Design review of a minibinder against a MoaD family protein

An exposed phenylalanine lay at the heart of the site on this target, a MoaD family protein from Eubacteriales. It belonged to a hydrophobic strand surface bordered by loops carrying arginine and lysine. All structures and binding outcomes described here were computed, and none is an experimental finding.

Target sequence: MIEIRLKTILGIVNLVGGLKEQKVYIEQDARVFDLLEILVLKYGHEFKQKIFDDSMEINRGIAMFINGRNIYALDGLKTKLCLGDEFLIFPPVGGG

Starting binder sequence: MSPEARAILEEALRLLGEADRILREELPKARTPGEADAVLAVPDPKLYRVIQLVDAGEEVLSEEVKDVIVSENSRVNRRYADAVAAQ

In silico complex, binder last:
Amino acid sequence: MIEIRLKTILGIVNLVGGLKEQKVYIEQDARVFDLLEILVLKYGHEFKQKIFDDSMEINRGIAMFINGRNIYALDGLKTKLCLGDEFLIFPPVGGG
Amino acid sequence: MSPEARAILEEALRLLGEADRILREELPKARTPGEADAVLAVPDPKLYRVIQLVDAGEEVLSEEVKDVIVSENSRVNRRYADAVAAQ
Repeated sequence: MIEIRLKTILGIVNLVGGLKEQKVYIEQDARVFDLLEILVLKYGHEFKQKIFDDSMEINRGIAMFINGRNIYALDGLKTKLCLGDEFLIFPPVGGG
Repeated sequence: MSPEARAILEEALRLLGEADRILREELPKARTPGEADAVLAVPDPKLYRVIQLVDAGEEVLSEEVKDVIVSENSRVNRRYADAVAAQ
């Protein structure tokens, strides 16, 4: 298991238990998608709808950063996570 | 609007505009993944700074101003995703 520092702001905070920062423990070879699946299992449908569209693709307006780098500059959902990484989610416009 | 809120809004929109221009004008010129990476290293800290500004300014920003910043950020991040997919 490795420890990831999840950071959220604005409307996402309420969808992850009201925590702007929290520690999440994932498997050593986990990727961004695996982290998001764990969060969906933990926080439920409202979080899922905010992050994923109906095709299980990331809503394109959402921003996700690993240590200050946008995941689209890396491998997107396939980006490997490492011990101590900061993972930040910035919400898209609007509804849930 | 307080001077603090105005400063945050102006800086956030400036950073978003700069990042958007790089995504529109410089990223399409990249011929290799390494060139694309080098180009993307420029907008990433600007976009991350916008997030920091909104987080730090949460108490002084009205919902309307937050919506302006979030809407523009969403648009630029959509362009980012589309531009990378086109590479």

The 87-residue binder laid its second helix across that phenylalanine, target Phe65, while its third helix reached target Phe90, Arg60 and Tyr72. Each mutant was made from the current lead, the best binder design up to that point.

Leu40Ile, in the second helix, gave a far poorer predicted binder than the starting design. Leucine had rested against target Ala73, whereas isoleucine found no lasting partner, and contacts elsewhere with target Phe65, Ile9 and Val93 were lost. Branching next to the backbone may have changed how the helix sat.

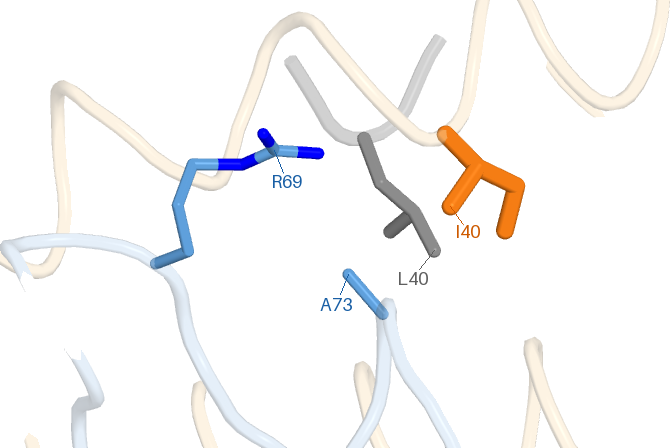
Leu40Ile near target Arg69 and Ala73, with the old side chain in gray, the new one in orange and target residues in blue. The close-ups each come from a single predicted structure, whose polar contacts are dashed; the text follows the consensus of the predictions, so the two can differ.

The Ile51Leu mutant was expected to be a weaker binder than the current lead. Both side chains reached from the second helix to target Ile9, Phe65, Leu88 and Phe90, and binder Tyr80 even gained contact with target Ala73. The contacts did not explain the decline, though isoleucine's shape may have suited this hydrophobic patch better.

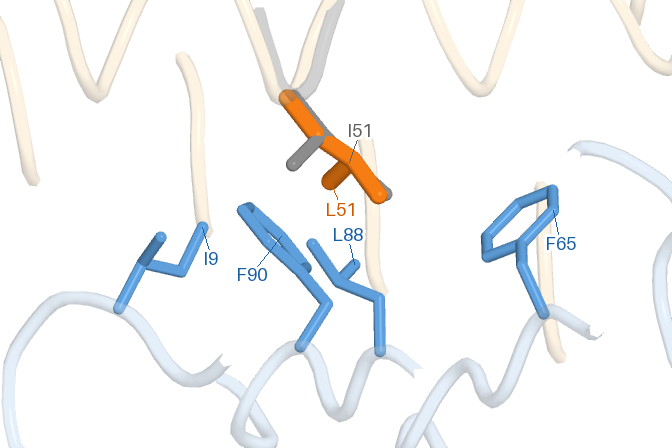
Ile51Leu with target Ile9, Phe65, Leu88 and Phe90.

Val54Ala, Ser74Asn and Arg78Glu together made a poorer predicted binder. In the second helix, valine had leaned on target Leu10, which alanine only grazed. In the third, Asn74 added hydrogen bonds to the backbone of target Gly61, Pro91 and Val93, while Glu78 stayed against target Arg60 but lost the backbone hydrogen bond to it. The new bonds apparently did not offset the losses, but no single mutation could be blamed.

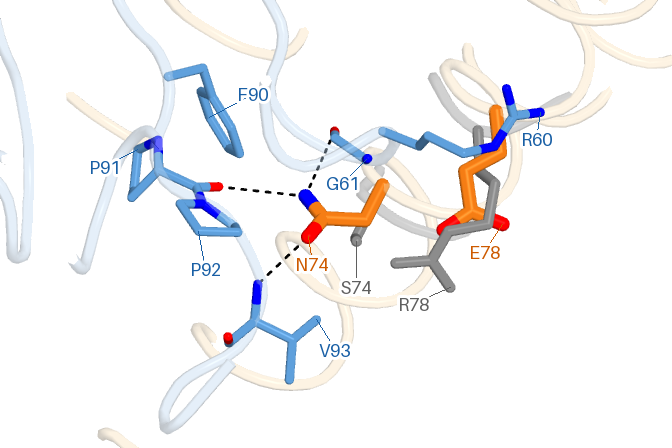
Ser74Asn and Arg78Glu with target Arg60, Gly61, Phe90, Pro91, Pro92 and Val93.

With Ala41Val, Asp44Gly and Val84Ile, the design was expected to be a far weaker binder. It could not be placed reliably on the target, so its new contacts were unknown. Previously, Ala41 had brushed target Arg69, Val84 had met target Tyr72, and Asp44 had formed a salt bridge with target Arg69 and a hydrogen bond to the backbone of target Asn70. Glycine removes that carboxylate and tends to loosen helices, making it a plausible but unproven cause.

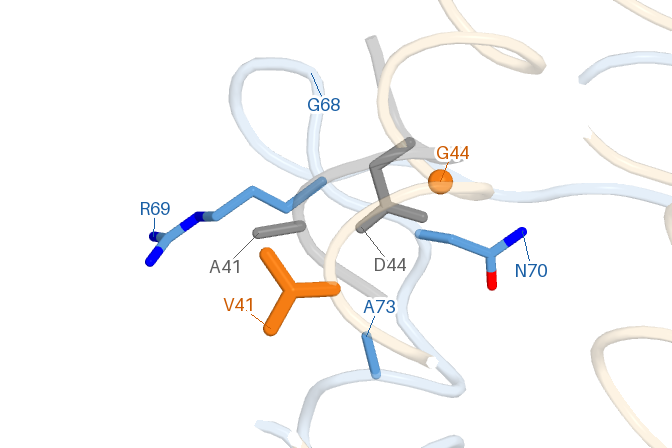
Asp44Gly and Ala41Val with target Gly68, Arg69, Asn70 and Ala73.

Ala41Arg produced a far better predicted binder and became the current lead. Where alanine had scarcely reached target Arg69, arginine lay against it, although binder Ile51 and Ser74 lost contact with target Ile9 and Val93, respectively. Like charges normally repel, but arginines can stack their flat ends, and nearby binder Asp37 and Asp44 may have eased the repulsion.

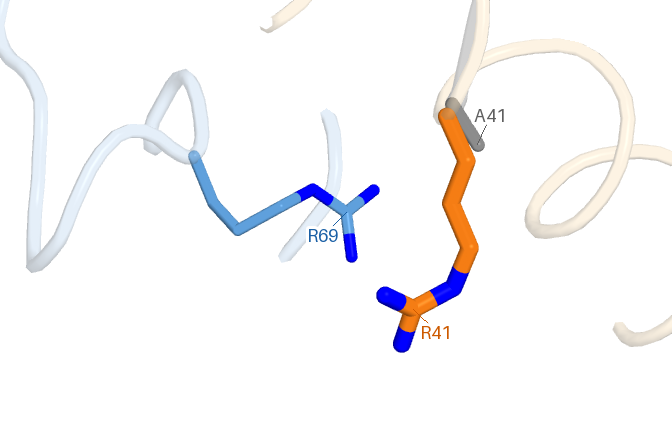
Ala41Arg beside target Arg69.

The Leu40Met mutant was a far poorer predicted binder than this new lead. Methionine failed to hold leucine's contact with target Ala73. As with isoleucine, hydrophobicity alone was not enough, which suggested that the position depended on leucine's particular shape.

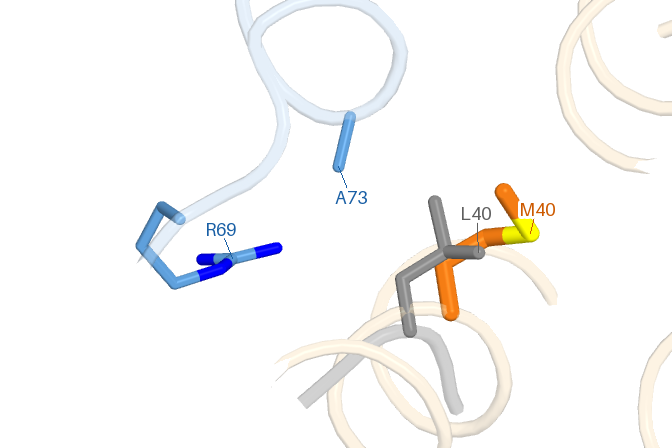
Leu40Met near target Arg69 and Ala73.

Combining Asp37Arg, Arg41Tyr and Tyr48Leu in the second helix was expected to give a weaker binder. Reversing the charge at position 37 removed a salt bridge with target Arg69, although Tyr41 lay against that arginine and hydrogen bonded to it. Leu48 still touched target Phe65 but lost tyrosine's contacts with target Gly68 and Leu88 and its hydrogen bond to target Glu86. Binder Leu47 also came away from Phe65. Any of these changes could have contributed.

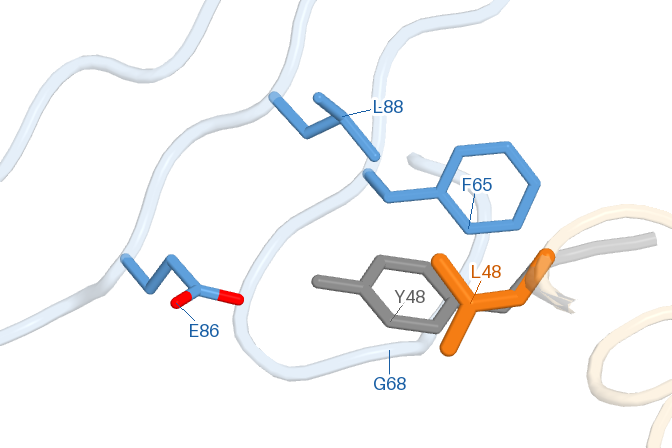
Tyr48Leu with target Phe65, Gly68, Glu86 and Leu88.

Leu16Tyr, in the first helix, made a better predicted binder and was carried forward. Leucine had made no consistent target contact, and tyrosine only skimmed target Phe90. Elsewhere, binder Val54, Lys66 and Val70 gained contacts with target Ile9, Leu10 and Pro91, respectively. The larger ring may therefore have acted indirectly, by adjusting the helices that faced the target.

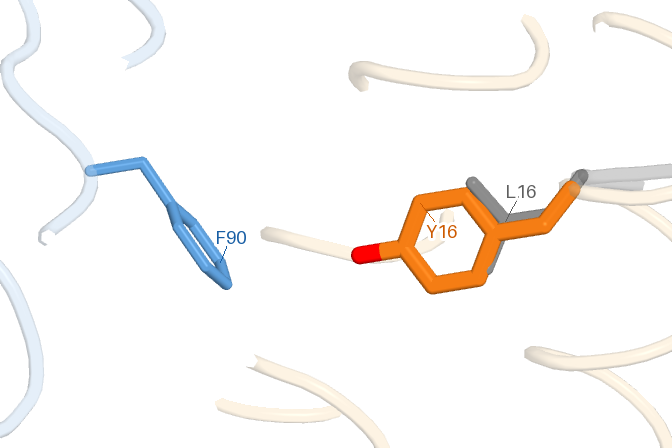
Leu16Tyr near target Phe90.

The mutant carrying Pro45Ala, Gln52Glu and Asn73Ser was expected to be a stronger binder, and it became the current lead. Positions 45 and 52 had no lasting target contact before or after. Ser73 touched target Phe90 as asparagine had, while binder Val70 lost contact with that ring, so the contacts offered little explanation. Removing proline may have steadied the second helix, but the mutations were not tested separately.

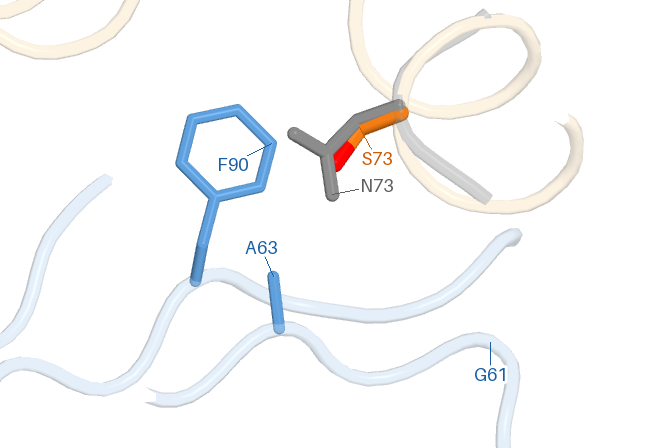
Asn73Ser with target Gly61, Ala63 and Phe90.

Asn77Gln, in the third helix, left predicted binding about the same and was not kept. Asparagine had by then been hydrogen bonding to target Asn70 and to the backbone of target Arg60 and Ile62. The longer glutamine retained the Asn70 bond but traded the backbone bonds for packing against target Gly61 and Ile62, perhaps an even exchange. Binder Arg78 also lost its hydrogen bond to target Asn59.

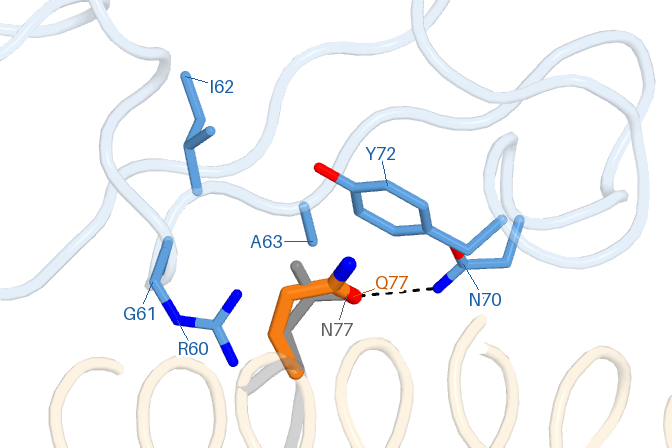
Asn77Gln with target Arg60, Gly61, Ile62, Ala63, Asn70 and Tyr72.

Arg78Lys gave neither a better nor a poorer predicted binder, so arginine stayed. Lysine preserved the contacts with target Arg60 and Gly61 without the hydrogen bond to target Asn59, and binder Asn77 gained contact with target Tyr72. The missing bond seemed to matter little.

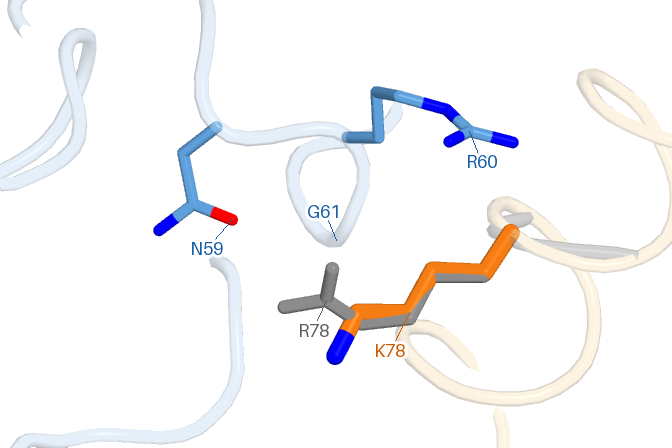
Arg78Lys with target Asn59, Arg60 and Gly61.

The Asp37Glu mutant was expected to bind about as well as the current lead, which was retained. Both acids formed a salt bridge with target Arg69, whose flexible side chain could presumably accommodate either length.

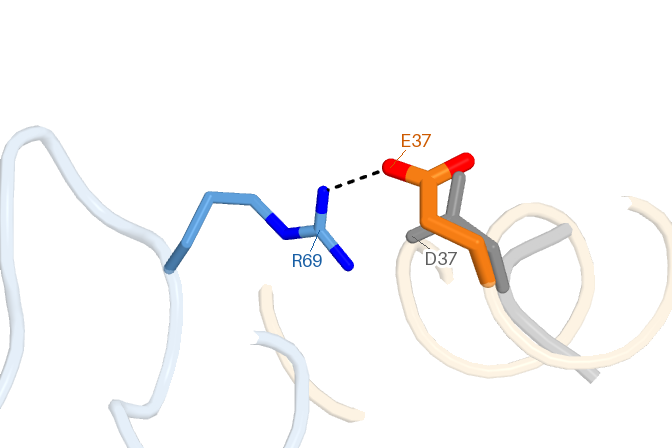
Asp37Glu beside target Arg69.

Glu58Ala made no clear difference to predicted binding and was set aside. Glutamate had touched target Leu10 and formed a salt bridge with target Lys20, and alanine did neither. Exposed salt bridges often contribute little, and binder Asp55 also paired with that lysine, which may have made this one dispensable.

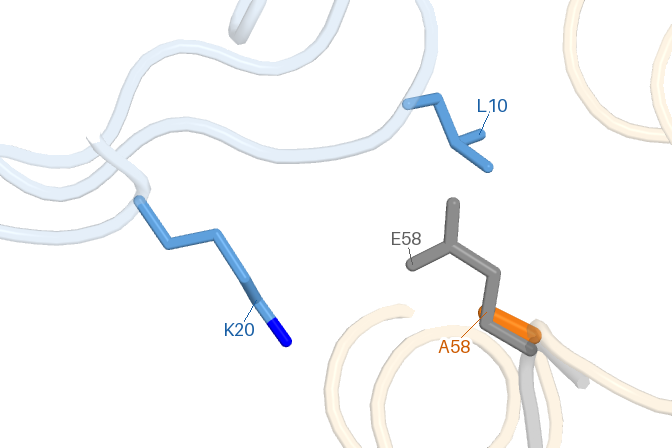
Glu58Ala with target Leu10 and Lys20.

Arg78Thr yielded a comparable predicted binder and was not adopted. The short threonine lost the hydrogen bond to target Asn59 and hardly reached target Arg60 and Gly61. Binder Ser74 and Asn77 lost hydrogen bonds to that loop's backbone, and binder Val84 left target Tyr72. Together with the lysine result, this suggested a tolerant edge of the interface.

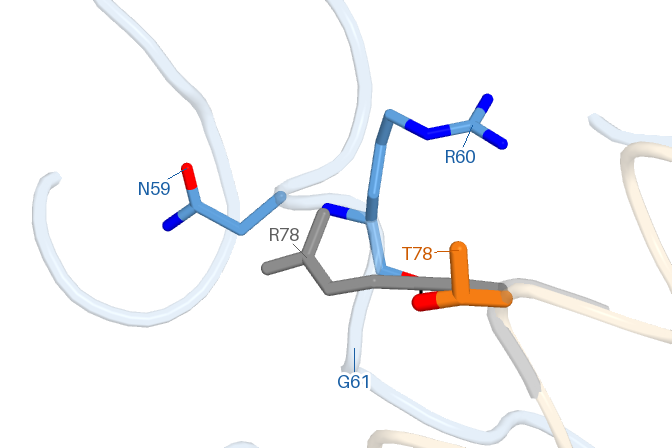
Arg78Thr with target Asn59, Arg60 and Gly61.

With Leu47Gln, expected binding was about unchanged, and the current lead stood. Glutamine maintained leucine's contact with target Phe65 and added a hydrogen bond to target Asn70, while binder Val84 lost contact with target Tyr72. The new bond may only have repaid the cost of drawing an amide out of water.

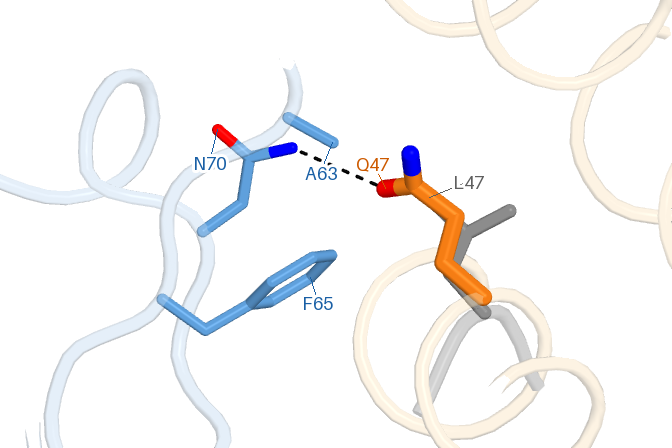
Leu47Gln with target Ala63, Phe65 and Asn70.

Asp37Glu, Leu40Ile and Glu58Tyr together gave a far poorer predicted binder. Glu37 held the salt bridge with target Arg69, Ile40 this time touched target Ala73, and Tyr58 stayed on target Leu10 but lost the salt bridge with target Lys20. The earlier single mutants pointed toward Leu40Ile, although tyrosine at position 58 was never tested alone. If isoleucine was responsible, merely touching Ala73 did not reproduce leucine's fit.

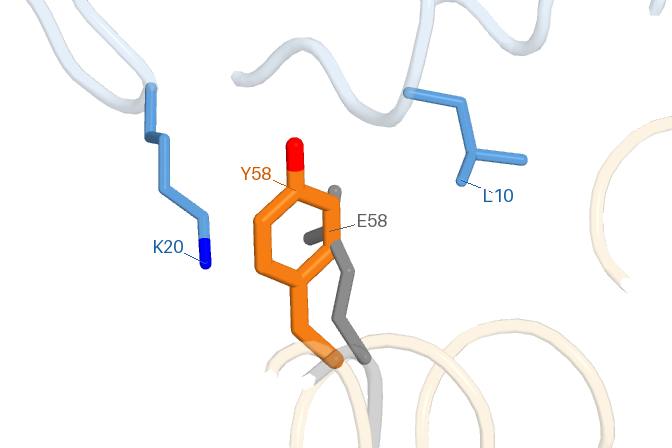
Glu58Tyr with target Leu10 and Lys20.

The best design overall carried Leu16Tyr, Ala41Arg, Pro45Ala, Gln52Glu and Asn73Ser. It was a far better predicted binder than the starting design, and its interface was modelled with confidence.

Final binder sequence: MSPEARAILEEALRLYGEADRILREELPKARTPGEADAVLRVPDAKLYRVIELVDAGEEVLSEEVKDVIVSESSRVNRRYADAVAAQ

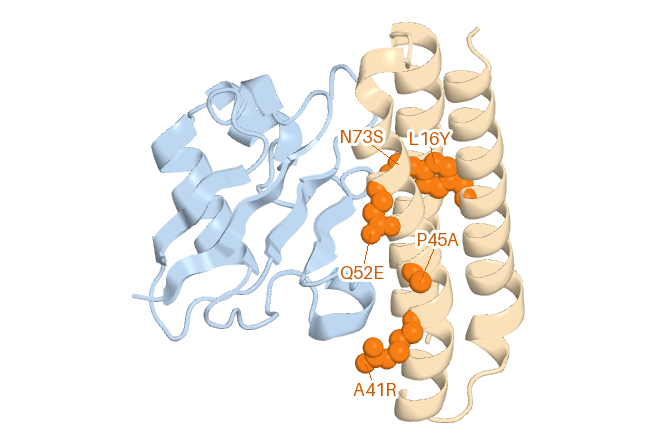
The whole final complex, with the target in pale blue, the binder in pale orange and side chains that differ from the start as orange spheres.

The predictions favored a binder that covered target Phe65, Leu88 and Phe90 with well-fitted hydrophobic side chains. Isoleucine was preferred to leucine at binder position 51, and binder Tyr48 combined ring packing with a hydrogen bond to target Glu86. The clearest preferences were for leucine at position 40, beside target Ala73, and arginine at position 41, against target Arg69. Acids at binder positions 37 and 44 paired with that same target arginine, and either aspartate or glutamate served at 37. Binder Tyr16 was also favored, as were Ala45, Glu52 and Ser73 as a group.

Binder positions 47, 58, 77 and 78 allowed more freedom, and extra hydrogen bonds did not reliably improve predicted binding. The predictions argued most directly against replacing binder Leu40 or Ile51 with the similar hydrophobic residues tried. Less certainly, because these mutations came in groups, they argued against removing the acids facing target Arg69 or shrinking binder Tyr48 and Val54.